# Tuning a minibinder against a MazG domain protein

The target is a MazG nucleotide pyrophosphohydrolase domain protein.

Target sequence: MNNCEVYKLAMEKYGESHQMTVAVEELSELQKEVCKYQRGENSKQEMAEEIADVEIMLEQMKQHFGFGSLVELYKQGKVNRLKERMEL

Starting binder, 92 residues: NGNYTDEETKAIAKKALAELLKHRGDDEYIKGNYDYYLSLIKELAKSYENDPKIKELFDAMFIVMPAKRDQPPELEDDLVAFFQLLIKALSQ

Here is the predicted structure of the unmutated complex.
Amino acid sequence: MNNCEVYKLAMEKYGESHQMTVAVEELSELQKEVCKYQRGENSKQEMAEEIADVEIMLEQMKQHFGFGSLVELYKQGKVNRLKERMEL
Amino acid sequence: NGNYTDEETKAIAKKALAELLKHRGDDEYIKGNYDYYLSLIKELAKSYENDPKIKELFDAMFIVMPAKRDQPPELEDDLVAFFQLLIKALSQ
């Protein structure tokens, strides 16, 4: 079973409201780990773990709402603008 | 009418991208060519009705273009990104 199938089943089992709440919780955990890292209180591995948790929840949201290509379009435009600001 | 090969679509997208970059930051160019780009993208989309991944990219532009009609810098950014992503998708 691939990840897309797992994400679909998770959304079906737990529901949109629940999964969006979990996404908010994972974002809060990542914020905490970033702050700890800035203070020298954790390792980069702990940030990486929370980044993975956030990415999984963002993938479920993008898949559920059908926003994959829309998000990619916005990301490419923002990276293009970043390159321009850095004169690349 | 609307039956473009992948190579023809890439060539059209590369020309559109080059023209957009030539006029980068020119809000009046974007405003004046809104209907041209919308018509072009609609015409190209006809060739990809049966390709779900590429169709999704076209459908994203059909959301973006009316939403950004009165915001030339944002519309320009999305037009540039669209043609870049289309060229990339057809080059795999």

Every structure and binding effect here is computed, not measured.

## 1. E56M, L57F, Q84L

Problem: The binder's Glu56 hydrogen-bonds to target Ser69, which its Leu57 grazes, and its Gln84 hydrogen-bonds to target Asn80. How do E56M, L57F and Q84L change predicted affinity?

Solution: They probably lower it, and the starting design remains the incumbent. No reliable complex emerges, perhaps because hydrophobic side chains cannot replace those hydrogen bonds.

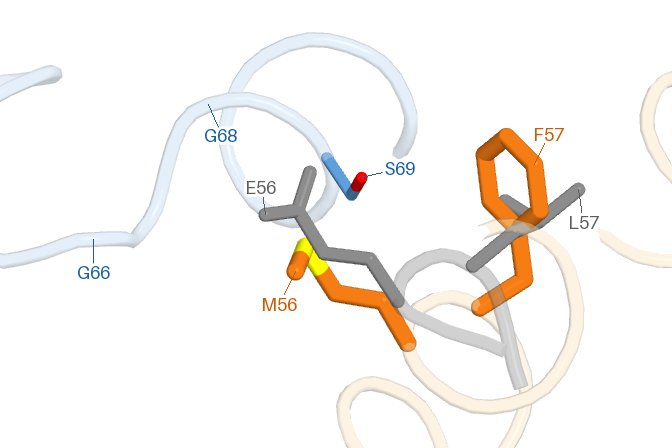
E56M and L57F near target Gly66, Gly68 and Ser69, with old side chains gray, new ones orange and target residues blue. Dashes in these pictures mark polar contacts in a single prediction; the text goes by what most predictions agree on, which may be fewer bonds.

## 2. E56R, A81L, Q84N, L85F

Problem: Binder Ala81 and Leu85 rest against target Gln76, with Leu85 also reaching target Leu73. Would changing both, along with the hydrogen-bonding Glu56 and Gln84, give a better binder?

Solution: No, a worse one is predicted. Its placement is uncertain, but crowding near target Gln76 or disrupted hydrogen bonds could be responsible.

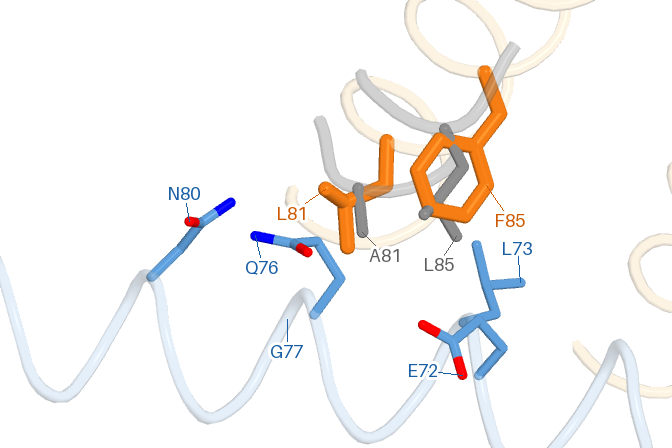
A81L and L85F beside target Leu73 and Gln76.

## 3. A60F, D78S, A81Y, F82T

Problem: Binder Ala60 touches target Ser69 and Leu70, while binder Asp78, Ala81 and Phe82 meet target Tyr74, Gln76 and, faintly, Leu73, respectively. Are these substitutions bad news?

Solution: Yes, predicted binding suffers. The candidate finds no convincing fit, possibly because aromatic rings need more room than the alanines occupied.

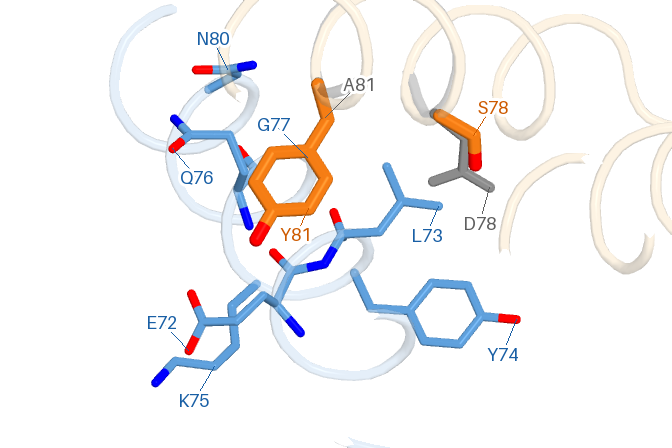
A81Y and D78S, overlaid on the earlier pose, near target Tyr74 and Gln76.

## 4. E8K, V64F, D78A, L85F

Problem: Binder Val64, Asp78 and Leu85 cover target Leu73 and Tyr74 between them, while binder Glu8 has no lasting contact. Is this candidate predicted to improve on the incumbent?

Solution: No, it is a step backward, with no dependable docking. The two phenylalanines may overfill the space around target Leu73.

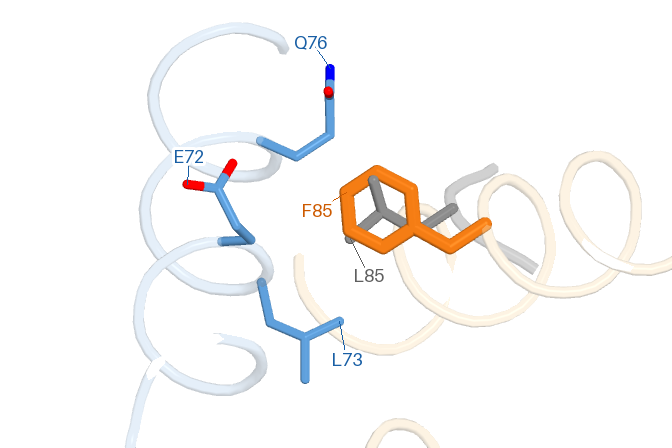
L85F beside target Glu72, Leu73 and Gln76.

## 5. D78Y

Problem: Asp78, on binder helix 4, lies against target Tyr74. Which is expected to bind more strongly, D78Y or the incumbent?

Solution: The candidate appears far stronger and becomes the incumbent. Tyr78 spreads across target Leu73, Tyr74 and Gly77. Glycine's lack of a side chain likely leaves room for the ring, which suits this nonpolar patch better than a carboxylate. Binder Arg24, Ile63 and Asp77 also gain packing, against target Glu84, Leu70 and Gly77, respectively.

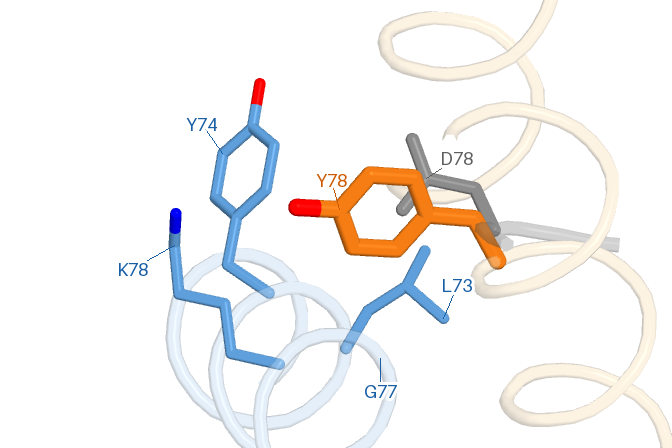
D78Y beside target Leu73, Tyr74 and Gly77.

## 6. D77Q, V80I, Q84E

Problem: Binder Asp77 forms a salt bridge with target Arg81. Binder Val80 brushes target Asn80, to which binder Gln84 hydrogen-bonds. What do these substitutions do to predicted affinity?

Solution: They probably lower it. Positions 80 and 84 keep their contacts, and Gln77 hydrogen-bonds to target Glu84, but the salt bridge is gone. So is the one between binder Arg24 and target Glu84. Losing these charge pairs plausibly outweighs the new hydrogen bond.

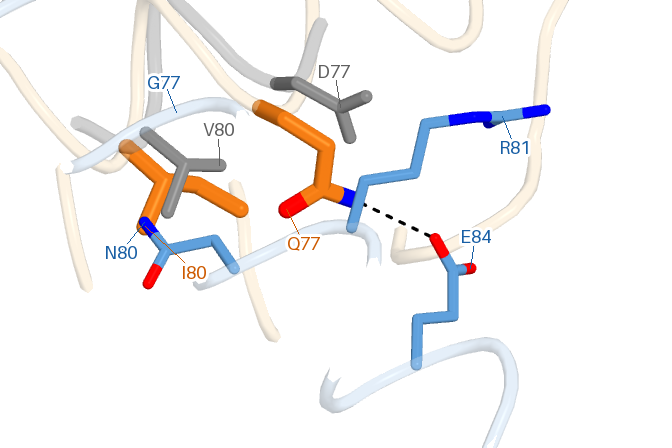
D77Q and V80I near target Asn80, Arg81 and Glu84.

## 7. E56L, I63M, A81R

Problem: Binder Glu56, Ile63 and Ala81 contact target Ser69, Leu70 and Gln76, respectively. Would ordering this candidate get us a better binder?

Solution: No, it is predicted to be much worse, and its binding mode is unresolved. Leucine cannot supply glutamate's side-chain hydrogen bond, and arginine may be too large for alanine's spot.

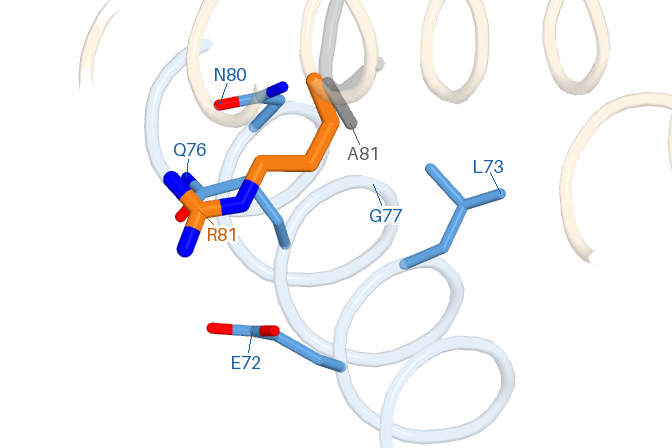
A81R, overlaid on the earlier pose, near target Gln76 and Gly77.

## 8. E56L, D77R, Y78M

Problem: This candidate replaces the binder's hydrogen bond to target Ser69, its salt bridge to target Arg81 and its ring against target Tyr74. Does that spell trouble?

Solution: Yes, predicted binding suffers badly. No trustworthy arrangement appears, though binder Arg77 would presumably repel target Arg81.

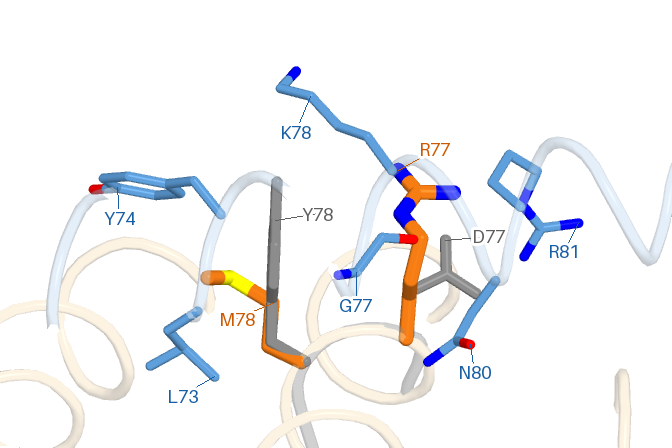
Y78M and D77R, overlaid on the earlier pose, near target Tyr74 and Arg81.

## 9. E56A, D77E, A81Q

Problem: Binder Glu56 bonds to target Ser69, binder Asp77 pairs with target Arg81, and binder Ala81 touches target Gln76. Is replacing them a predicted improvement?

Solution: No, it is a big step backward, without a credible complex. D77E preserves charge, so suspicion falls on side-chain length at 77 and 81, or the missing hydrogen bond at 56.

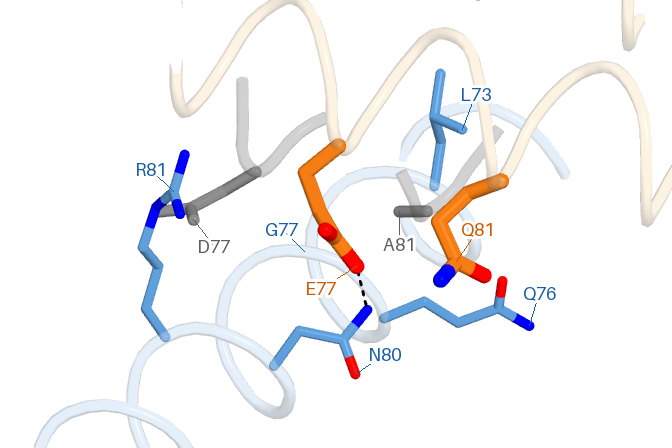
D77E and A81Q near target Gln76 and Arg81.

## 10. A60D, D77E, A81M

Problem: Binder Ala60 nestles against target Ser69 and Leu70, while binder Asp77 and Ala81 face target Arg81 and Gln76. Does this candidate or the incumbent rank higher?

Solution: The incumbent is predicted to bind far more strongly. The candidate cannot be placed reliably, and burying a charge beside target Leu70 is one possible cost.

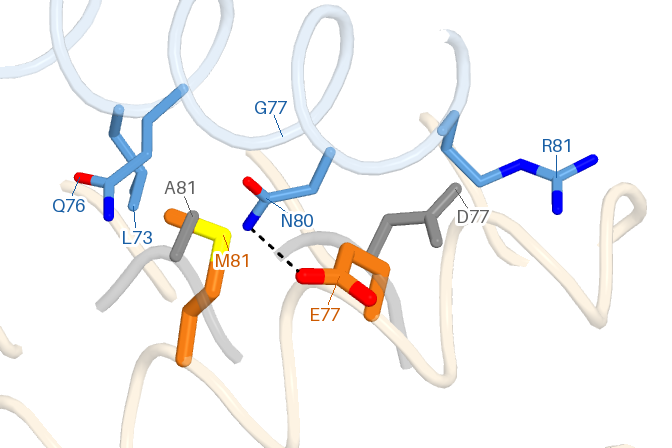
D77E and A81M near target Gln76 and Arg81.

## 11. A60L, A81V, F82I

Problem: The binder's Ala60 and Ala81 sit against the target helix, and its Phe82 skims target Leu73. How do three branched hydrophobic replacements affect predicted affinity?

Solution: They probably lower it sharply, leaving the docking unclear. The alanine sites may simply lack room, even for nonpolar groups.

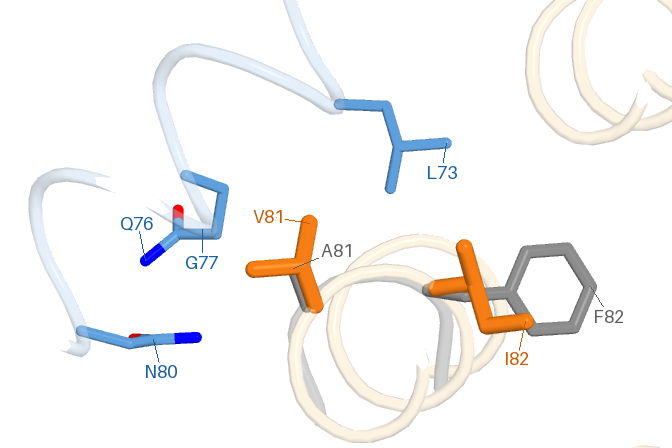
A81V and F82I, overlaid on the earlier pose, near target Leu73 and Gln76.

## 12. K53N, I63M, D77P, L85R

Problem: Binder Lys53 grazes target Ser69, and binder Ile63 and Asp77 meet target Leu70 and Arg81. Binder Leu85 covers target Glu72, Leu73 and Gln76. Would these substitutions make a better binder?

Solution: No, a far worse one is expected, with no settled orientation. Proline removes the acid and may distort helix 4, while arginine brings charge into a packing site.

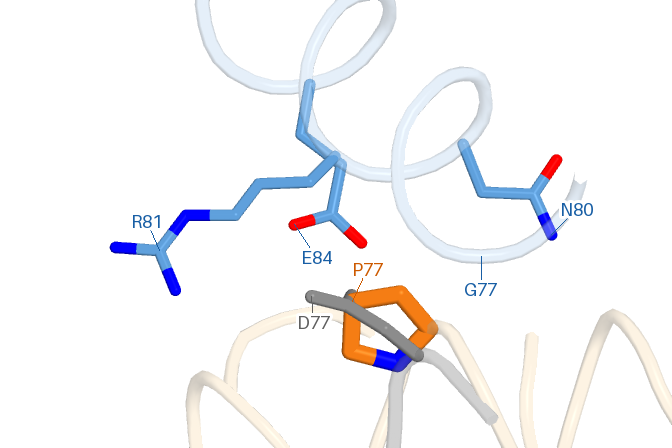
D77P near target Gly77 and Arg81.

## 13. L85G

Problem: Binder Leu85 leans on target Glu72, Leu73 and Gln76. Is trimming it to glycine bad for binding?

Solution: Yes, predicted binding weakens. Gly85 makes no persistent contact, and binder Gln84 loses its hydrogen bond to target Asn80, although binder Asp77 now touches that residue. Leucine likely provides useful packing and steadies this end of the helix.

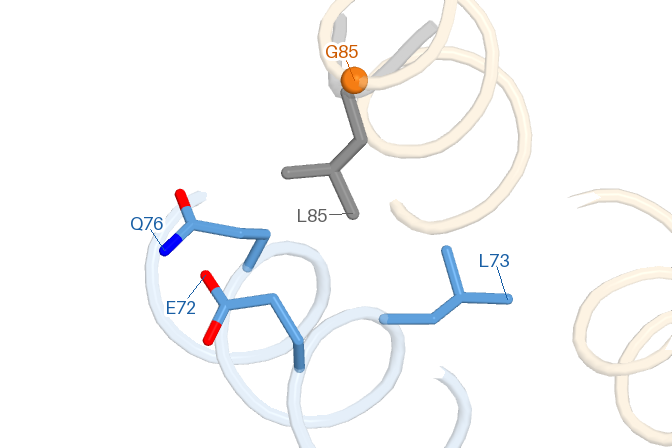
L85G beside target Glu72, Leu73 and Gln76.

## 14. L57I, P73V, D77E, A81S

Problem: The backbone of binder Pro73 hydrogen-bonds to target Arg81, the salt-bridge partner of binder Asp77. Binder Leu57 skims target Ser69, and binder Ala81 touches target Gln76. Is this candidate a predicted advance?

Solution: No, it is a large setback. Ile57 changes little, and Ser81 hydrogen-bonds to the target backbone at Leu73 and Gly77. However, both bonds to target Arg81 vanish, Glu77 approaches the like-charged target Glu84, and binder Tyr78 and Leu85 lose some packing. The right charge at the wrong reach seems insufficient.

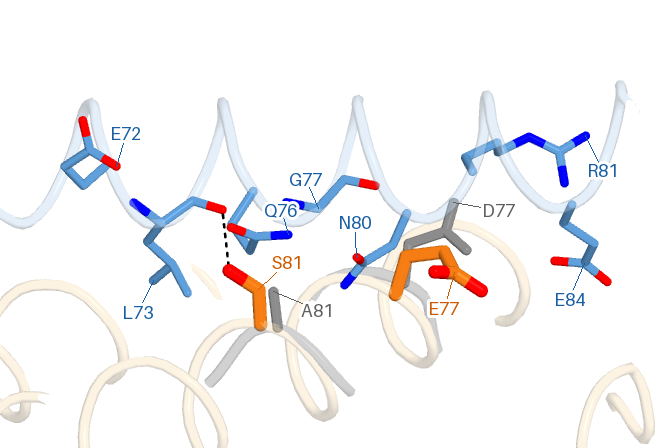
D77E and A81S near target Leu73, Gly77, Arg81 and Glu84.

## 15. L57E, Y78K, L85I

Problem: Binder Tyr78 and Leu85 both press on target Leu73, while binder Leu57 lightly meets target Ser69. Which should bind more strongly, this candidate or the incumbent?

Solution: The incumbent, by a wide predicted margin. The candidate's position is uncertain, but a flexible, charged lysine seems a poor stand-in for tyrosine's flat ring.

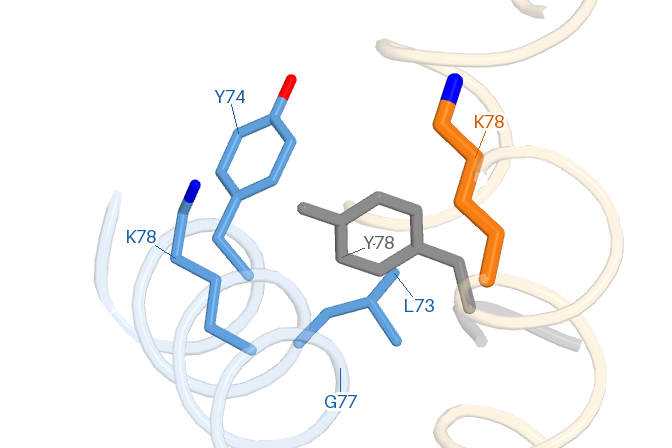
Y78K, overlaid on the earlier pose, near target Leu73, Tyr74 and Gly77.

## 16. D77P, Y78P, Q84R

Problem: Binder Asp77, Tyr78 and Gln84 engage target Arg81, Tyr74 and Asn80, respectively. How does replacing them shift predicted affinity?

Solution: It probably falls steeply, and no believable complex forms. Consecutive prolines likely disrupt helix 4, besides removing the salt bridge and aromatic packing.

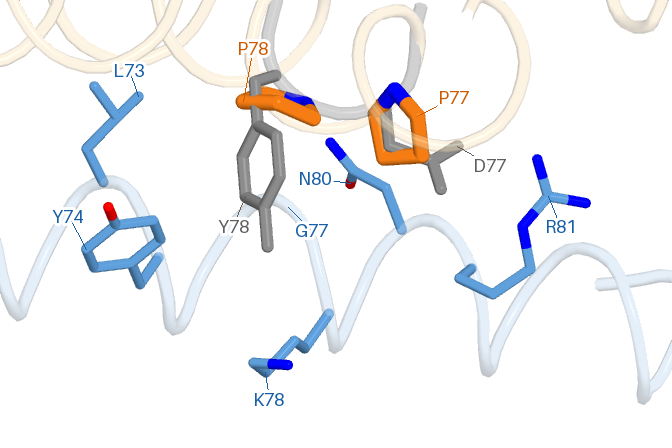
D77P and Y78P, overlaid on the earlier pose, near target Tyr74 and Arg81.

## 17. Q71D, P73Q, F82I

Problem: Binder Gln71, in a loop, has no regular target contact. Binder Pro73 bonds through its backbone to target Arg81, and binder Phe82 just reaches target Leu73. Would this candidate be a better binder?

Solution: Yes, it is predicted to be, and all three substitutions enter the incumbent. Asp71 stays out of contact, Gln73 trades the hydrogen bond for packing against target Arg81, and Ile82 settles onto target Leu73, which binder Met61 leaves. Binder Glu56 regains a hydrogen bond to target Ser69's backbone, and binder Gln84 meets target Gln76. Helix 4 may seat better, though no substitution can be credited alone.

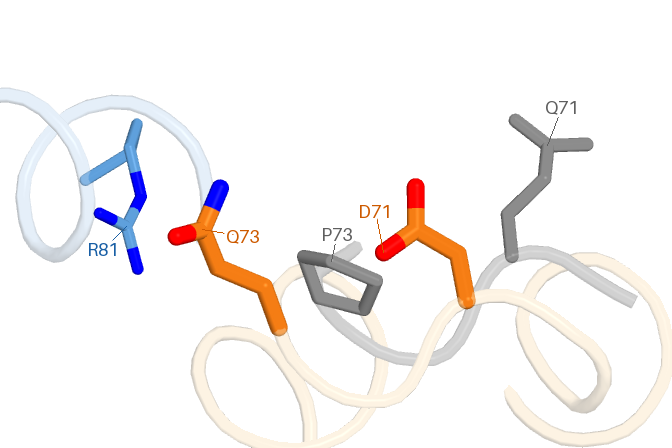
P73Q and Q71D near target Arg81.

## 18. I63F

Problem: Ile63, on binder helix 3, rests on target Leu70. Is phenylalanine here bad news?

Solution: Yes, predicted binding drops dramatically, with no reliable fit. The ring may be hard to accommodate in this version of the helix.

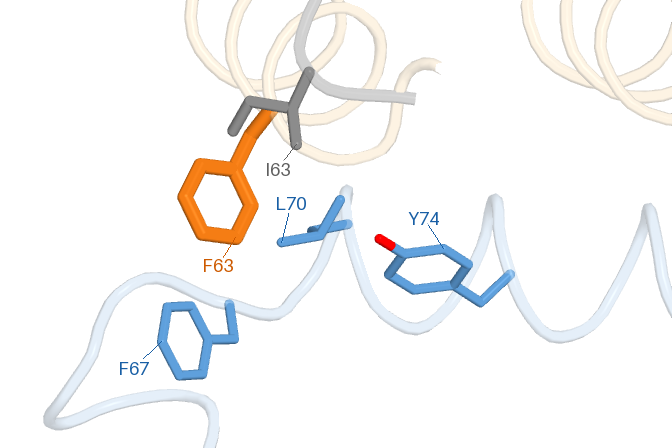
I63F, overlaid on the earlier pose, near target Phe67, Leu70 and Tyr74.

## 19. K46P, I63F, P66D, A67S

Problem: Binder Ile63 contacts target Leu70, whereas binder Lys46 in helix 2 and Pro66 and Ala67 in helix 3 have no steady target partners. Is changing all four a predicted improvement?

Solution: Yes, and the candidate becomes the incumbent. Phe63 lies against target Leu70, and binder Glu56 adds a hydrogen bond to target Gly68's backbone. The other three positions remain out of contact, so contacts do not explain the reversal from I63F alone. Removing Pro66 might let helix 3 accommodate the ring, but that is not tested separately.

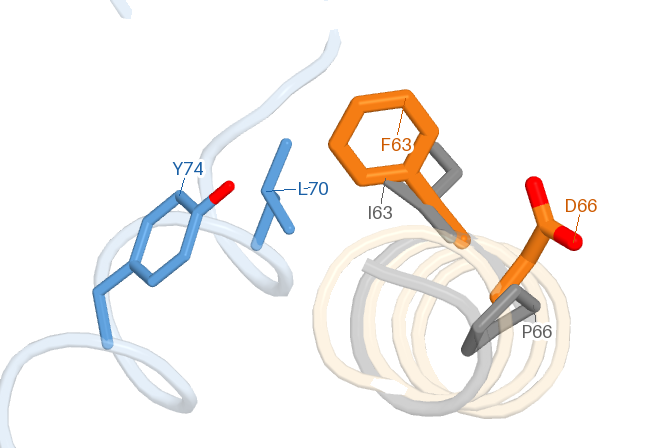
I63F and P66D near target Leu70 and Tyr74.

## What this target wants

The best design is candidate 19, carrying K46P, I63F, P66D, A67S, Q71D, P73Q, D78Y and F82I. It is predicted to bind far better than the start, with a confidently modelled interface.

Final sequence: NGNYTDEETKAIAKKALAELLKHRGDDEYIKGNYDYYLSLIKELAPSYENDPKIKELFDAMFFVMDSKRDDPQELEDYLVAIFQLLIKALSQ

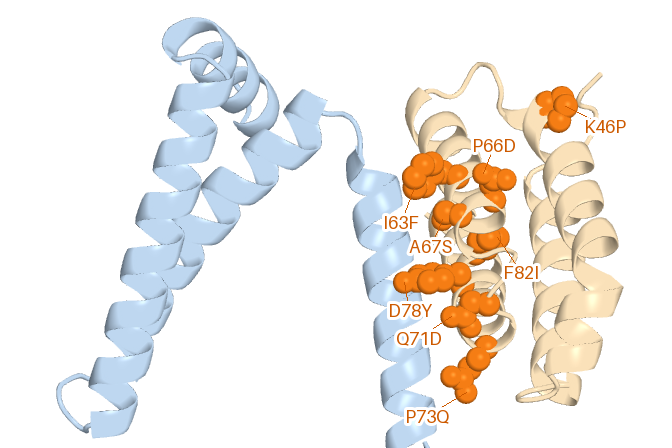
The final complex, with the target pale blue, the binder pale orange and side chains that differ from the start as orange spheres.

The predictions favor nonpolar cover from binder helices 3 and 4 over target Leu70, Leu73 and Tyr74. Tyrosine at binder position 78 and leucine at 85 have the clearest individual support, with Val64 and Ile82 completing the patch. Phe63 is favored only with its accompanying substitutions.

Around that core, the predictions favor well-placed polar groups: binder Glu56 for target Gly68 and Ser69, binder Gln84 for target Gln76 and Asn80, and salt bridges from binder Asp77 to target Arg81 and binder Arg24 to target Glu84.

They argue against enlarging the binder's Ala60 or Ala81, replacing its Glu56 or Asp77, or putting proline at 77 or 78. Those warnings come from combined substitutions, so each position's share of the blame remains uncertain.